Student: The target is a cytoplasmic protein with this sequence: MTQEKEIRWLGSSYRDLLAFPEEPRRQAGFQLGKIQAGLDPDDWKPFDTIGPGTREIRIREENGIFRVMYVTKFAEALYVLHCMQKKTQKLAPRDRLIAETRYRAIINDRKP

The starting design is an 85-residue helical minibinder: MEEDDEELYEEVKKLVEETFRKFFRREAKELSNMSLEEIIPSLDFYLGFQGYRTFPKDPKKAEIYFRVLDEILKRLKEKLEEEEQ

Predicted starting complex, target first:
Amino acid sequence: MTQEKEIRWLGSSYRDLLAFPEEPRRQAGFQLGKIQAGLDPDDWKPFDTIGPGTREIRIREENGIFRVMYVTKFAEALYVLHCMQKKTQKLAPRDRLIAETRYRAIINDRKP
Amino acid sequence: MEEDDEELYEEVKKLVEETFRKFFRREAKELSNMSLEEIIPSLDFYLGFQGYRTFPKDPKKAEIYFRVLDEILKRLKEKLEEEEQ
């Protein structure tokens, strides 16, 4: 059995995921469960400009595309940085700033 | 009855109830900081997540599990909305 990482939710990311409609919320849970098991989610993109090892789960539903930004490269946990519904093709500047700030918070909290 | 797995339904319902108690016990401090509107989606996420991990190879049990989950969450949501009014 692969050792499963704890999920750590940064800022309001858990509440933001809970605000997803039921279908994308359940799909996000399924994809996060796969990541915990050491697998890749079904549809993801790298997002290293947020911080090294950052990825984005993409969940396509009839109401739009839902996104969960996460990092698994740290041994202690699977960190969820930000959850949002994409209204446009680009990541909004506000969402980018949120994710970058939370990534930096992980780095600052991790001490040798 | 057309649903010939009434015993399976009750078995799955007990599993959901046990998982609910574990969630509540584990997350009690977090839950005390949540609004009632947040508690329902939190239970849905946690119980749905556990369902996906428990029944990946048994679509019959998974279907029953998520049907039981939906029924319980709908009931809870209705009760909370009634009390807020």
């Amino acid at each position: 059995m692969t050792q499963e990482k704890e999920i750590r939710w940064l800022g309001s990311s858990y509440r933001d995921l809970l605000a997803f409609p039921e279908e994308p919320r359940r799909q996000a849970g399924f994809q996060l469960g796969k990541i915990q098991a050491g697998l890749d989610p079904d549809d993801w993109k790298p997002f290293d400009t947020i911080g090294p090892g950052t990825r984005e789960i993409r969940i396509r539903e009839e109401n739009g595309i839902f996104r969960v930004m996460y990092v698994t490269k740290f041994a202690e946990a699977l960190y969820v940085l930000h959850c949002m519904q994409k209204k446009t093709q680009k990541l909004a500047p506000r969402d980018r700033l949120i994710a970058e700030t939370r990534y930096r918070a992980i780095i600052n909290d991790r001490k040798p | 009855m057309e649903e010939d797995d009434e015993e399976l339904y009750e078995e799955v319902k007990k599993l959901v109830e046990e998982t609910f108690r574990k969630f509540f016990r584990r997350e009690a401090k977090e839950l005390s900081n949540m609004s009632l509107e947040e508690i329902i989606p939190s239970l849905d996420f946690y119980l749905g997540f556990q369902g996906y991990r428990t029944f990946p190879k048994d679509p019959k049990k998974a279907e029953i599990y998520f049907r039981v989950l939906d029924e319980i969450l709908k009931r809870l949501k209705e009760k909370l909305e009634e009390e807020e009014q």

How does it sit on the target?

Tutor: The prediction finds no convincing placement for it. All the structures here are modeled, so every effect on binding is a prediction too.

Student: The first variant has G48->T and F49->D in the binder's second helix and A62->R in its third. What happens?

Tutor: The old residues have no reliable contacts to describe. The variant ranks better and becomes the incumbent, with all three substitutions carried forward. T48 rests against target R26, G29 and F30, D49 hydrogen-bonds to the backbone of G33, and R62 grazes F30. Threonine may fill space beside the small G29, but the credit can't be divided.

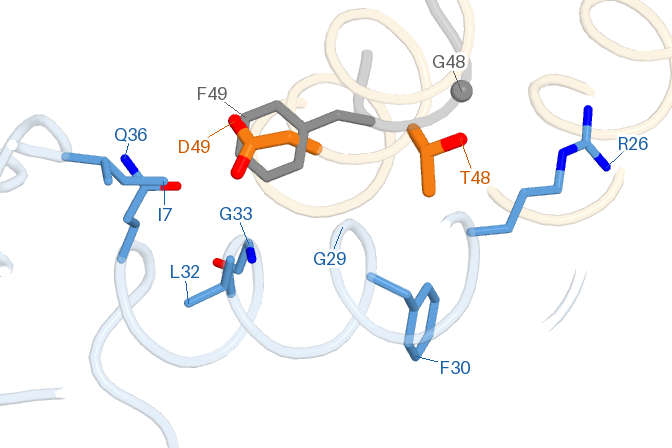
F49->D and G48->T near target R26, G29, F30 and G33, with old side chains gray, new ones orange and target residues blue. Throughout, dashed lines are the polar contacts of just the one model drawn; the text goes by what most predictions agree on, which may be fewer bonds.

Student: What about D44->R, F45->T and P56->A?

Tutor: Binder D44 forms salt bridges with target R25 and R26, though it lies near the like-charged E22. F45 nestles among target W9, Y14, L17, G29 and L32, while P56 brushes A37. This ranks far worse, with no dependable pose. Placing an arginine beside arginines and shrinking a hydrophobic contact could both hurt.

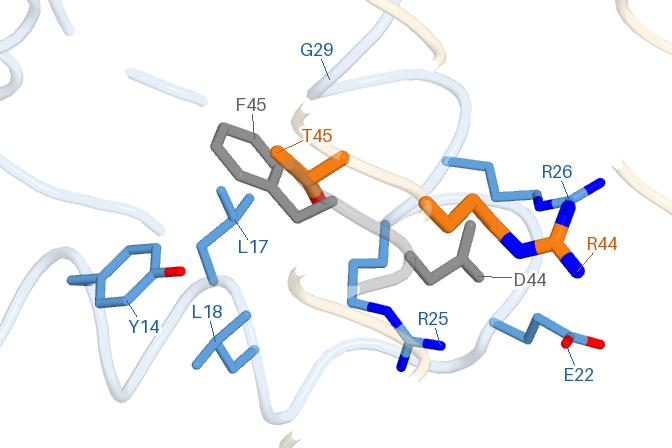
F45->T and D44->R overlaid on the incumbent's pose, near target Y14, L17, R25 and R26.

Student: And D49->Q with R53->N?

Tutor: D49 has its backbone hydrogen bond to target G33. Binder R53 pairs with target E4 and E6 and lies along G33 and Q36. The combination is expected to reduce affinity. Q49 hydrogen-bonds to Q36 instead, and N53 only skims G33, Q36 and A37. The new bond probably can't repay the lost salt bridges.

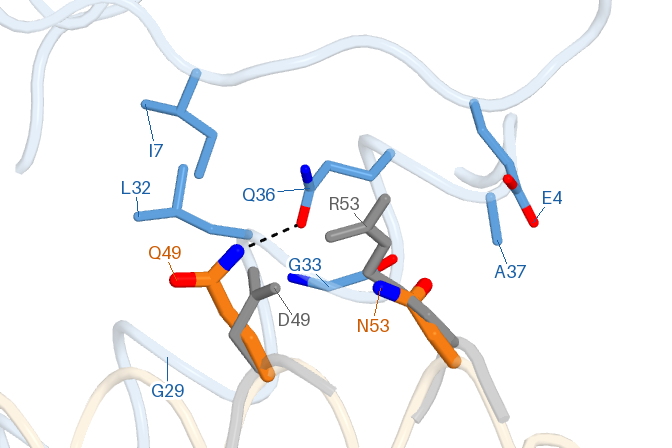
R53->N and D49->Q near target E4, G33, Q36 and A37.

Student: How do D44->P, D49->E and Y52->N fare?

Tutor: D44 holds the target's arginines, D49 bonds to G33, and binder Y52 covers target F30, G33, K34 and L39. The change is computed to be strongly unfavorable, and the placement becomes uncertain. Proline removes a charge and may distort the helix, while asparagine offers much less surface than tyrosine.

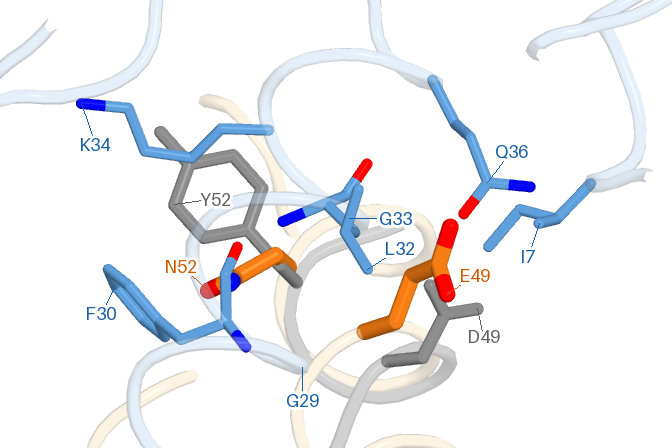
Y52->N and D49->E overlaid on the incumbent's pose, near target F30, G33 and K34.

Student: Suppose we take F45->A and R53->F.

Tutor: F45 occupies the hydrophobic patch around target L17, and R53 reaches the glutamates E4 and E6. This variant ranks much worse and has no clear docking. Alanine likely leaves the patch uncovered, and phenylalanine cannot make salt bridges.

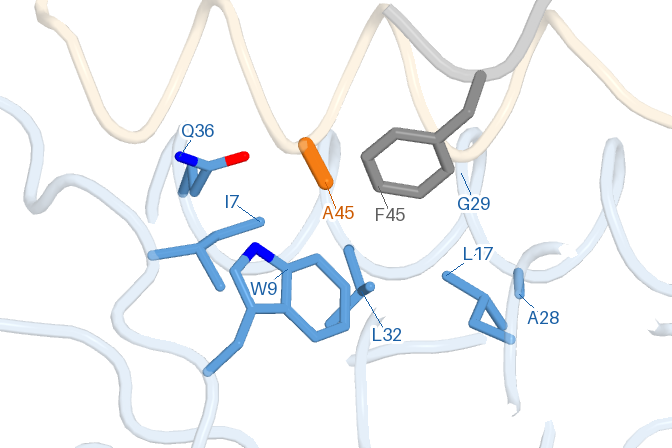
F45->A overlaid on the incumbent's pose, near target W9, L17, G29 and L32.

Student: What if it is F45->Y with R53->F and L69->R?

Tutor: F45 and R53 start from those same contacts, and binder L69 lightly touches target R26. A large drop in affinity is expected, with no trustworthy pose. Tyrosine keeps the ring but brings a hydroxyl into a greasy site. Still, losing R53 or adding positive charge near R26 could equally be responsible.

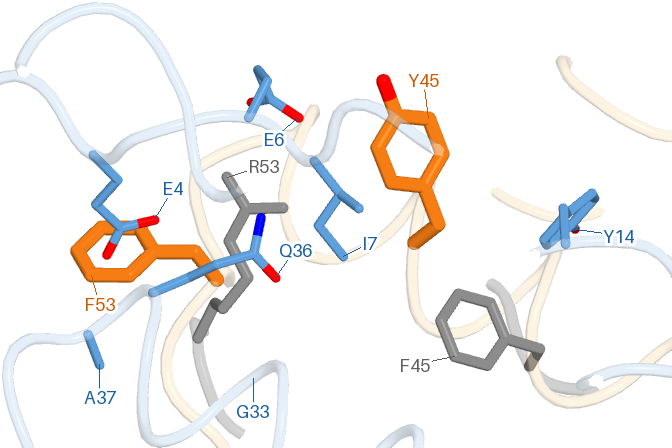
F45->Y and R53->F overlaid on the incumbent's pose, near target E4, E6, Y14 and Q36.

Student: And F45->I together with L73->D?

Tutor: F45 sits against target Y14, L17 and their neighbors, whereas binder L73 just grazes R26. The pair ranks far worse and leaves the pose unresolved. Isoleucine may fit the patch poorly, or aspartate, which is unfavorable within helices, may unsettle the binder's fold.

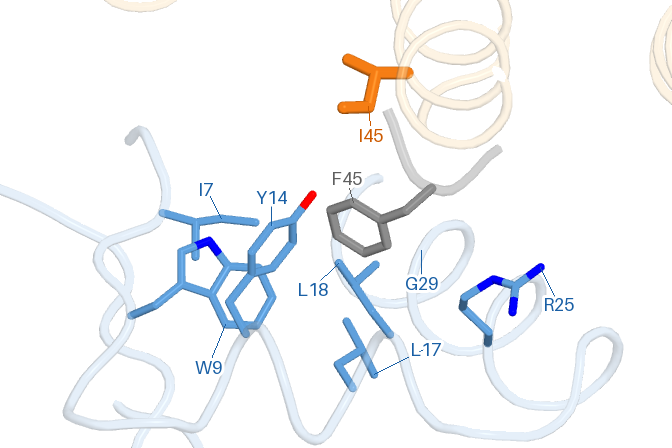
F45->I overlaid on the incumbent's pose, near target W9, Y14, L17 and L18.

Student: What does S42->R do alone?

Tutor: Binder S42, in the second helix, hydrogen-bonds to target Y14. The substitution is expected to enhance affinity greatly, so R42 joins the incumbent. It packs against target L18. Arginine has a long hydrocarbon stem, and covering that leucine is plausibly worth more than serine's hydrogen bond.

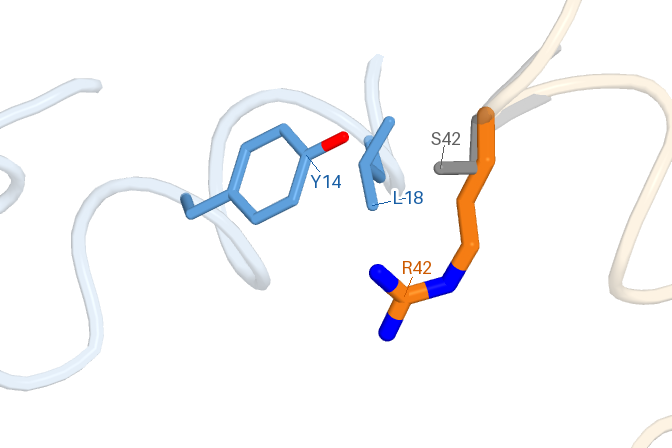
S42->R near target Y14 and L18.

Student: From there, what about Y52->W, R53->P and F66->S?

Tutor: Y52 spreads over target F30, G33, K34, A37 and L39, R53 pairs with E4 and E6, and binder F66 leans on F30 from the third helix. The result is computed to be highly unfavorable, without a credible pose. Tryptophan may crowd the surface, proline may break the helix, and serine gives up aromatic packing.

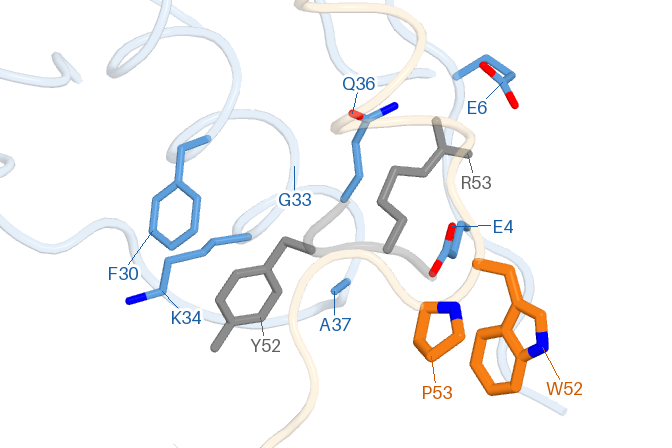
Y52->W and R53->P overlaid on the incumbent's pose, near target E4, F30, G33 and K34.

Student: How about just D44->T?

Tutor: D44 bridges to target R25 and R26, close to E22. Threonine ranks far worse, and the binder no longer settles reliably. This isolates the position: attraction to the arginines apparently outweighs repulsion from E22, consistent with the earlier variants carrying arginine or proline here.

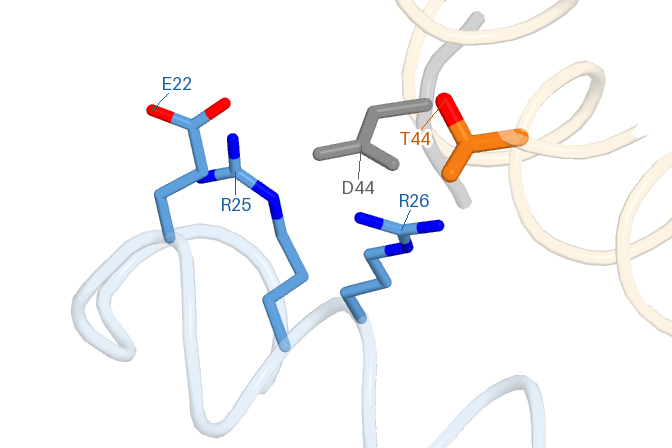
D44->T near target E22, R25 and R26.

Student: And F45->L by itself?

Tutor: F45 contacts target W9, Y14, L17, G29 and L32. Leucine is expected to reduce affinity sharply, and no firm pose emerges. It is hydrophobic too, but in this setting it may cover too little of the patch.

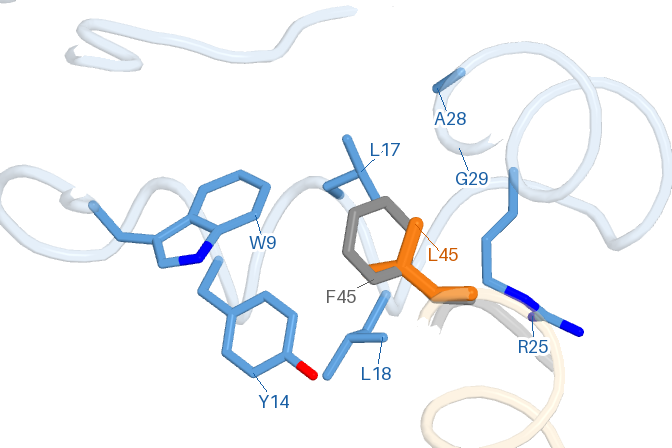
F45->L overlaid on the incumbent's pose, near target W9, Y14, L17 and G29.

Student: What comes of P41->T and R53->N?

Tutor: Binder P41 rests on target R25, and R53 has its salt bridges to E4 and E6. Together the substitutions rank far worse, with the placement in doubt. Losing the charge is again a suspect, though proline may also help shape the beginning of the helix.

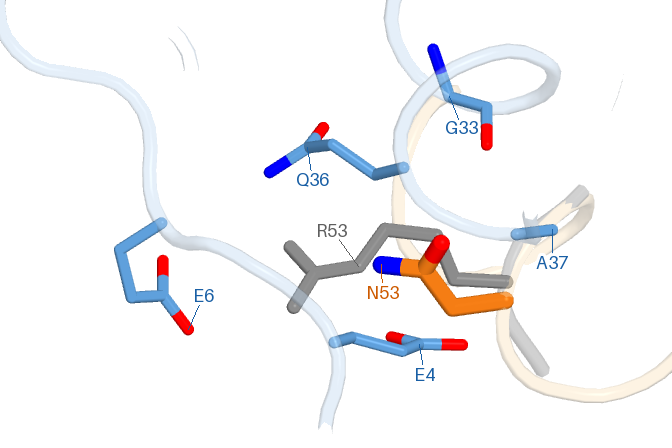
R53->N overlaid on the incumbent's pose, near target E4, E6 and Q36.

Student: What about D70->W?

Tutor: Binder D70 reaches from the third helix to form a salt bridge with target R26. Tryptophan is computed to be very unfavorable, leaving no reliable pose. R26 seems to need this acidic partner as well as D44, although the ring's bulk could also interfere.

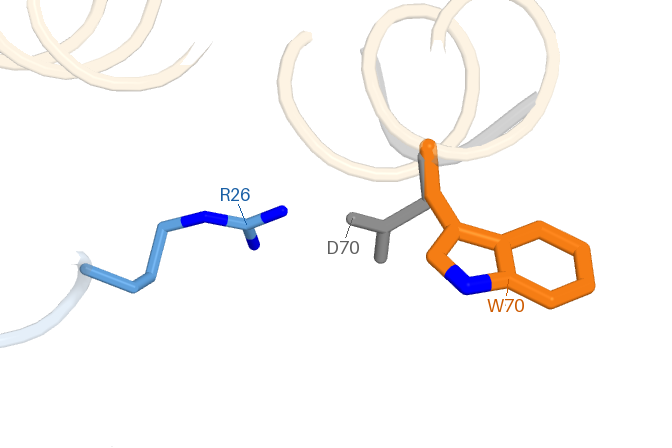
D70->W overlaid on the incumbent's pose, near target R26.

Student: And the combination of R53->E, F66->Y and L69->R?

Tutor: R53 faces target E4 and E6, F66 packs against F30, and L69 brushes R26. It ranks much worse, and the docking is uncertain. E53 and R69 would each face their own kind of charge, so repulsion is a likely cause. The effect of Y66 can't be separated out.

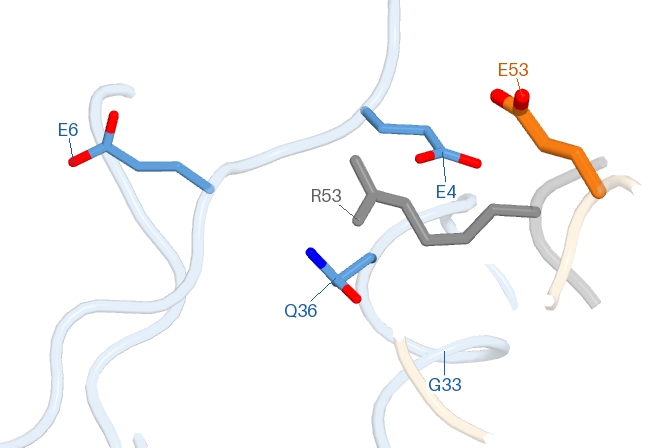
R53->E near target E4, E6, G33 and Q36.

Student: How does F45->L do alongside D49->I?

Tutor: F45 fills its hydrophobic patch, while D49 in this incumbent makes only glancing contact with target I7, G29, L32, G33 and Q36. The variant ranks better, and both substitutions enter the incumbent. L45 packs against target Y14, L17 and L18, and I49 against I7, G29 and L32. Binder P56 settles onto A37, while T48 loses a hydrogen bond to R26 and Y52 withdraws from A37 and L39.

Since L45 alone ranks far worse, I49 makes the difference here. It probably takes over the surface at G29 and L32 that phenylalanine used to cover. We can't tell how I49 would do beside F45.

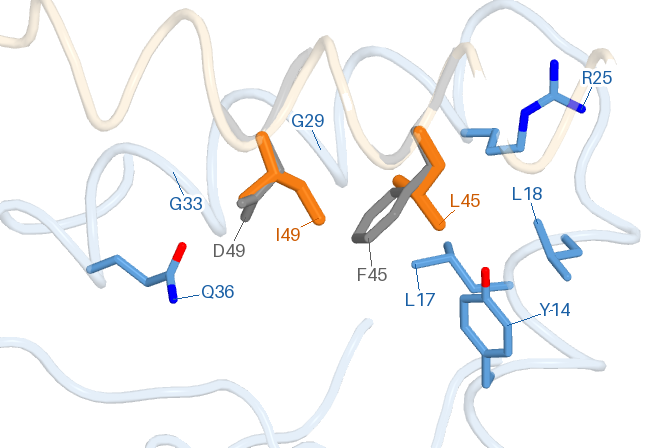
F45->L and D49->I near target Y14, L17, L18, G29 and G33.

Student: What happens with L45->M, R53->V and L73->F?

Tutor: L45 lies against target Y14, L17 and L18. R53 packs along E4, G33 and Q36, with a salt bridge to E4, and L73 grazes R26. These substitutions are expected to reduce affinity substantially. M45 keeps L17 but trades Y14 and L18 for R25 and G29. V53 touches E4 and Q36 without a salt bridge, and F73 still only grazes R26. Binder T48 regains its hydrogen bond to R26, but P56 leaves A37. The shifted packing and missing charge may both contribute.

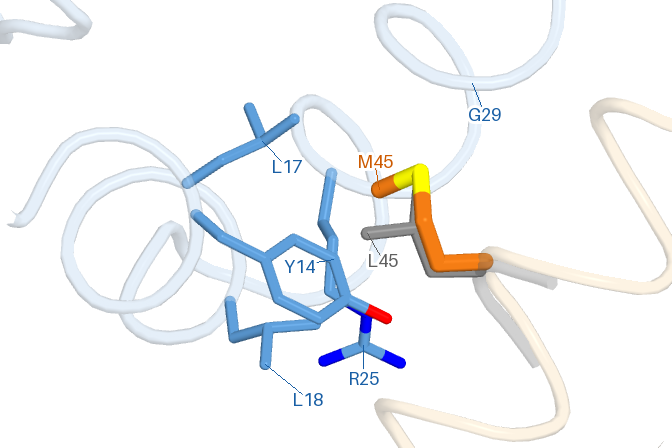
L45->M near target Y14, L17, L18, R25 and G29.

Student: Which design is best overall?

Tutor: The one carrying S42->R, F45->L, G48->T, F49->I and A62->R. It ranks far better than the start and has a confidently predicted interface. Its sequence is: MEEDDEELYEEVKKLVEETFRKFFRREAKELSNMSLEEIIPRLDLYLTIQGYRTFPKDPKKREIYFRVLDEILKRLKEKLEEEEQ

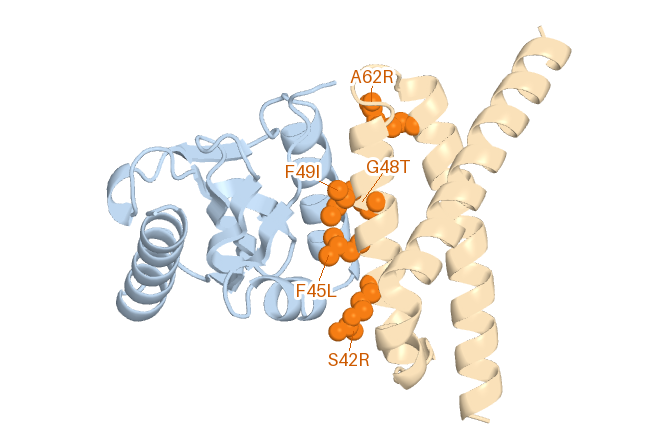
The whole final complex, with the target pale blue, the binder pale orange and side chains that differ from the start as orange spheres.

Student: So what does this target want from a binder?

Tutor: The predictions favor a helix lying along the target's helix from R25 to A37, with a hydrophobic center and matched charges around it. Binder L45 and I49 together cover target Y14, L17, L18, I7 and L32, and the long R42 adds packing on L18. The compact T48 fits by target G29, aromatic Y52 and F66 cover G33, K34 and F30, and P56 meets A37.

For charge, the models favor acids at binder 44 and 70, facing the target's R25 and R26. They also retain basic R53 opposite target E4 and K77 opposite E22. Every variant replacing R53 ranks worse, though none changes it alone, and K77 is untested.

Avoid removing those acids, setting like charges face to face, or putting proline in the middle of the contact helix. Above all, choose 45 and 49 as a pair, because a smaller side chain at 45 is favored only with hydrophobic support from 49.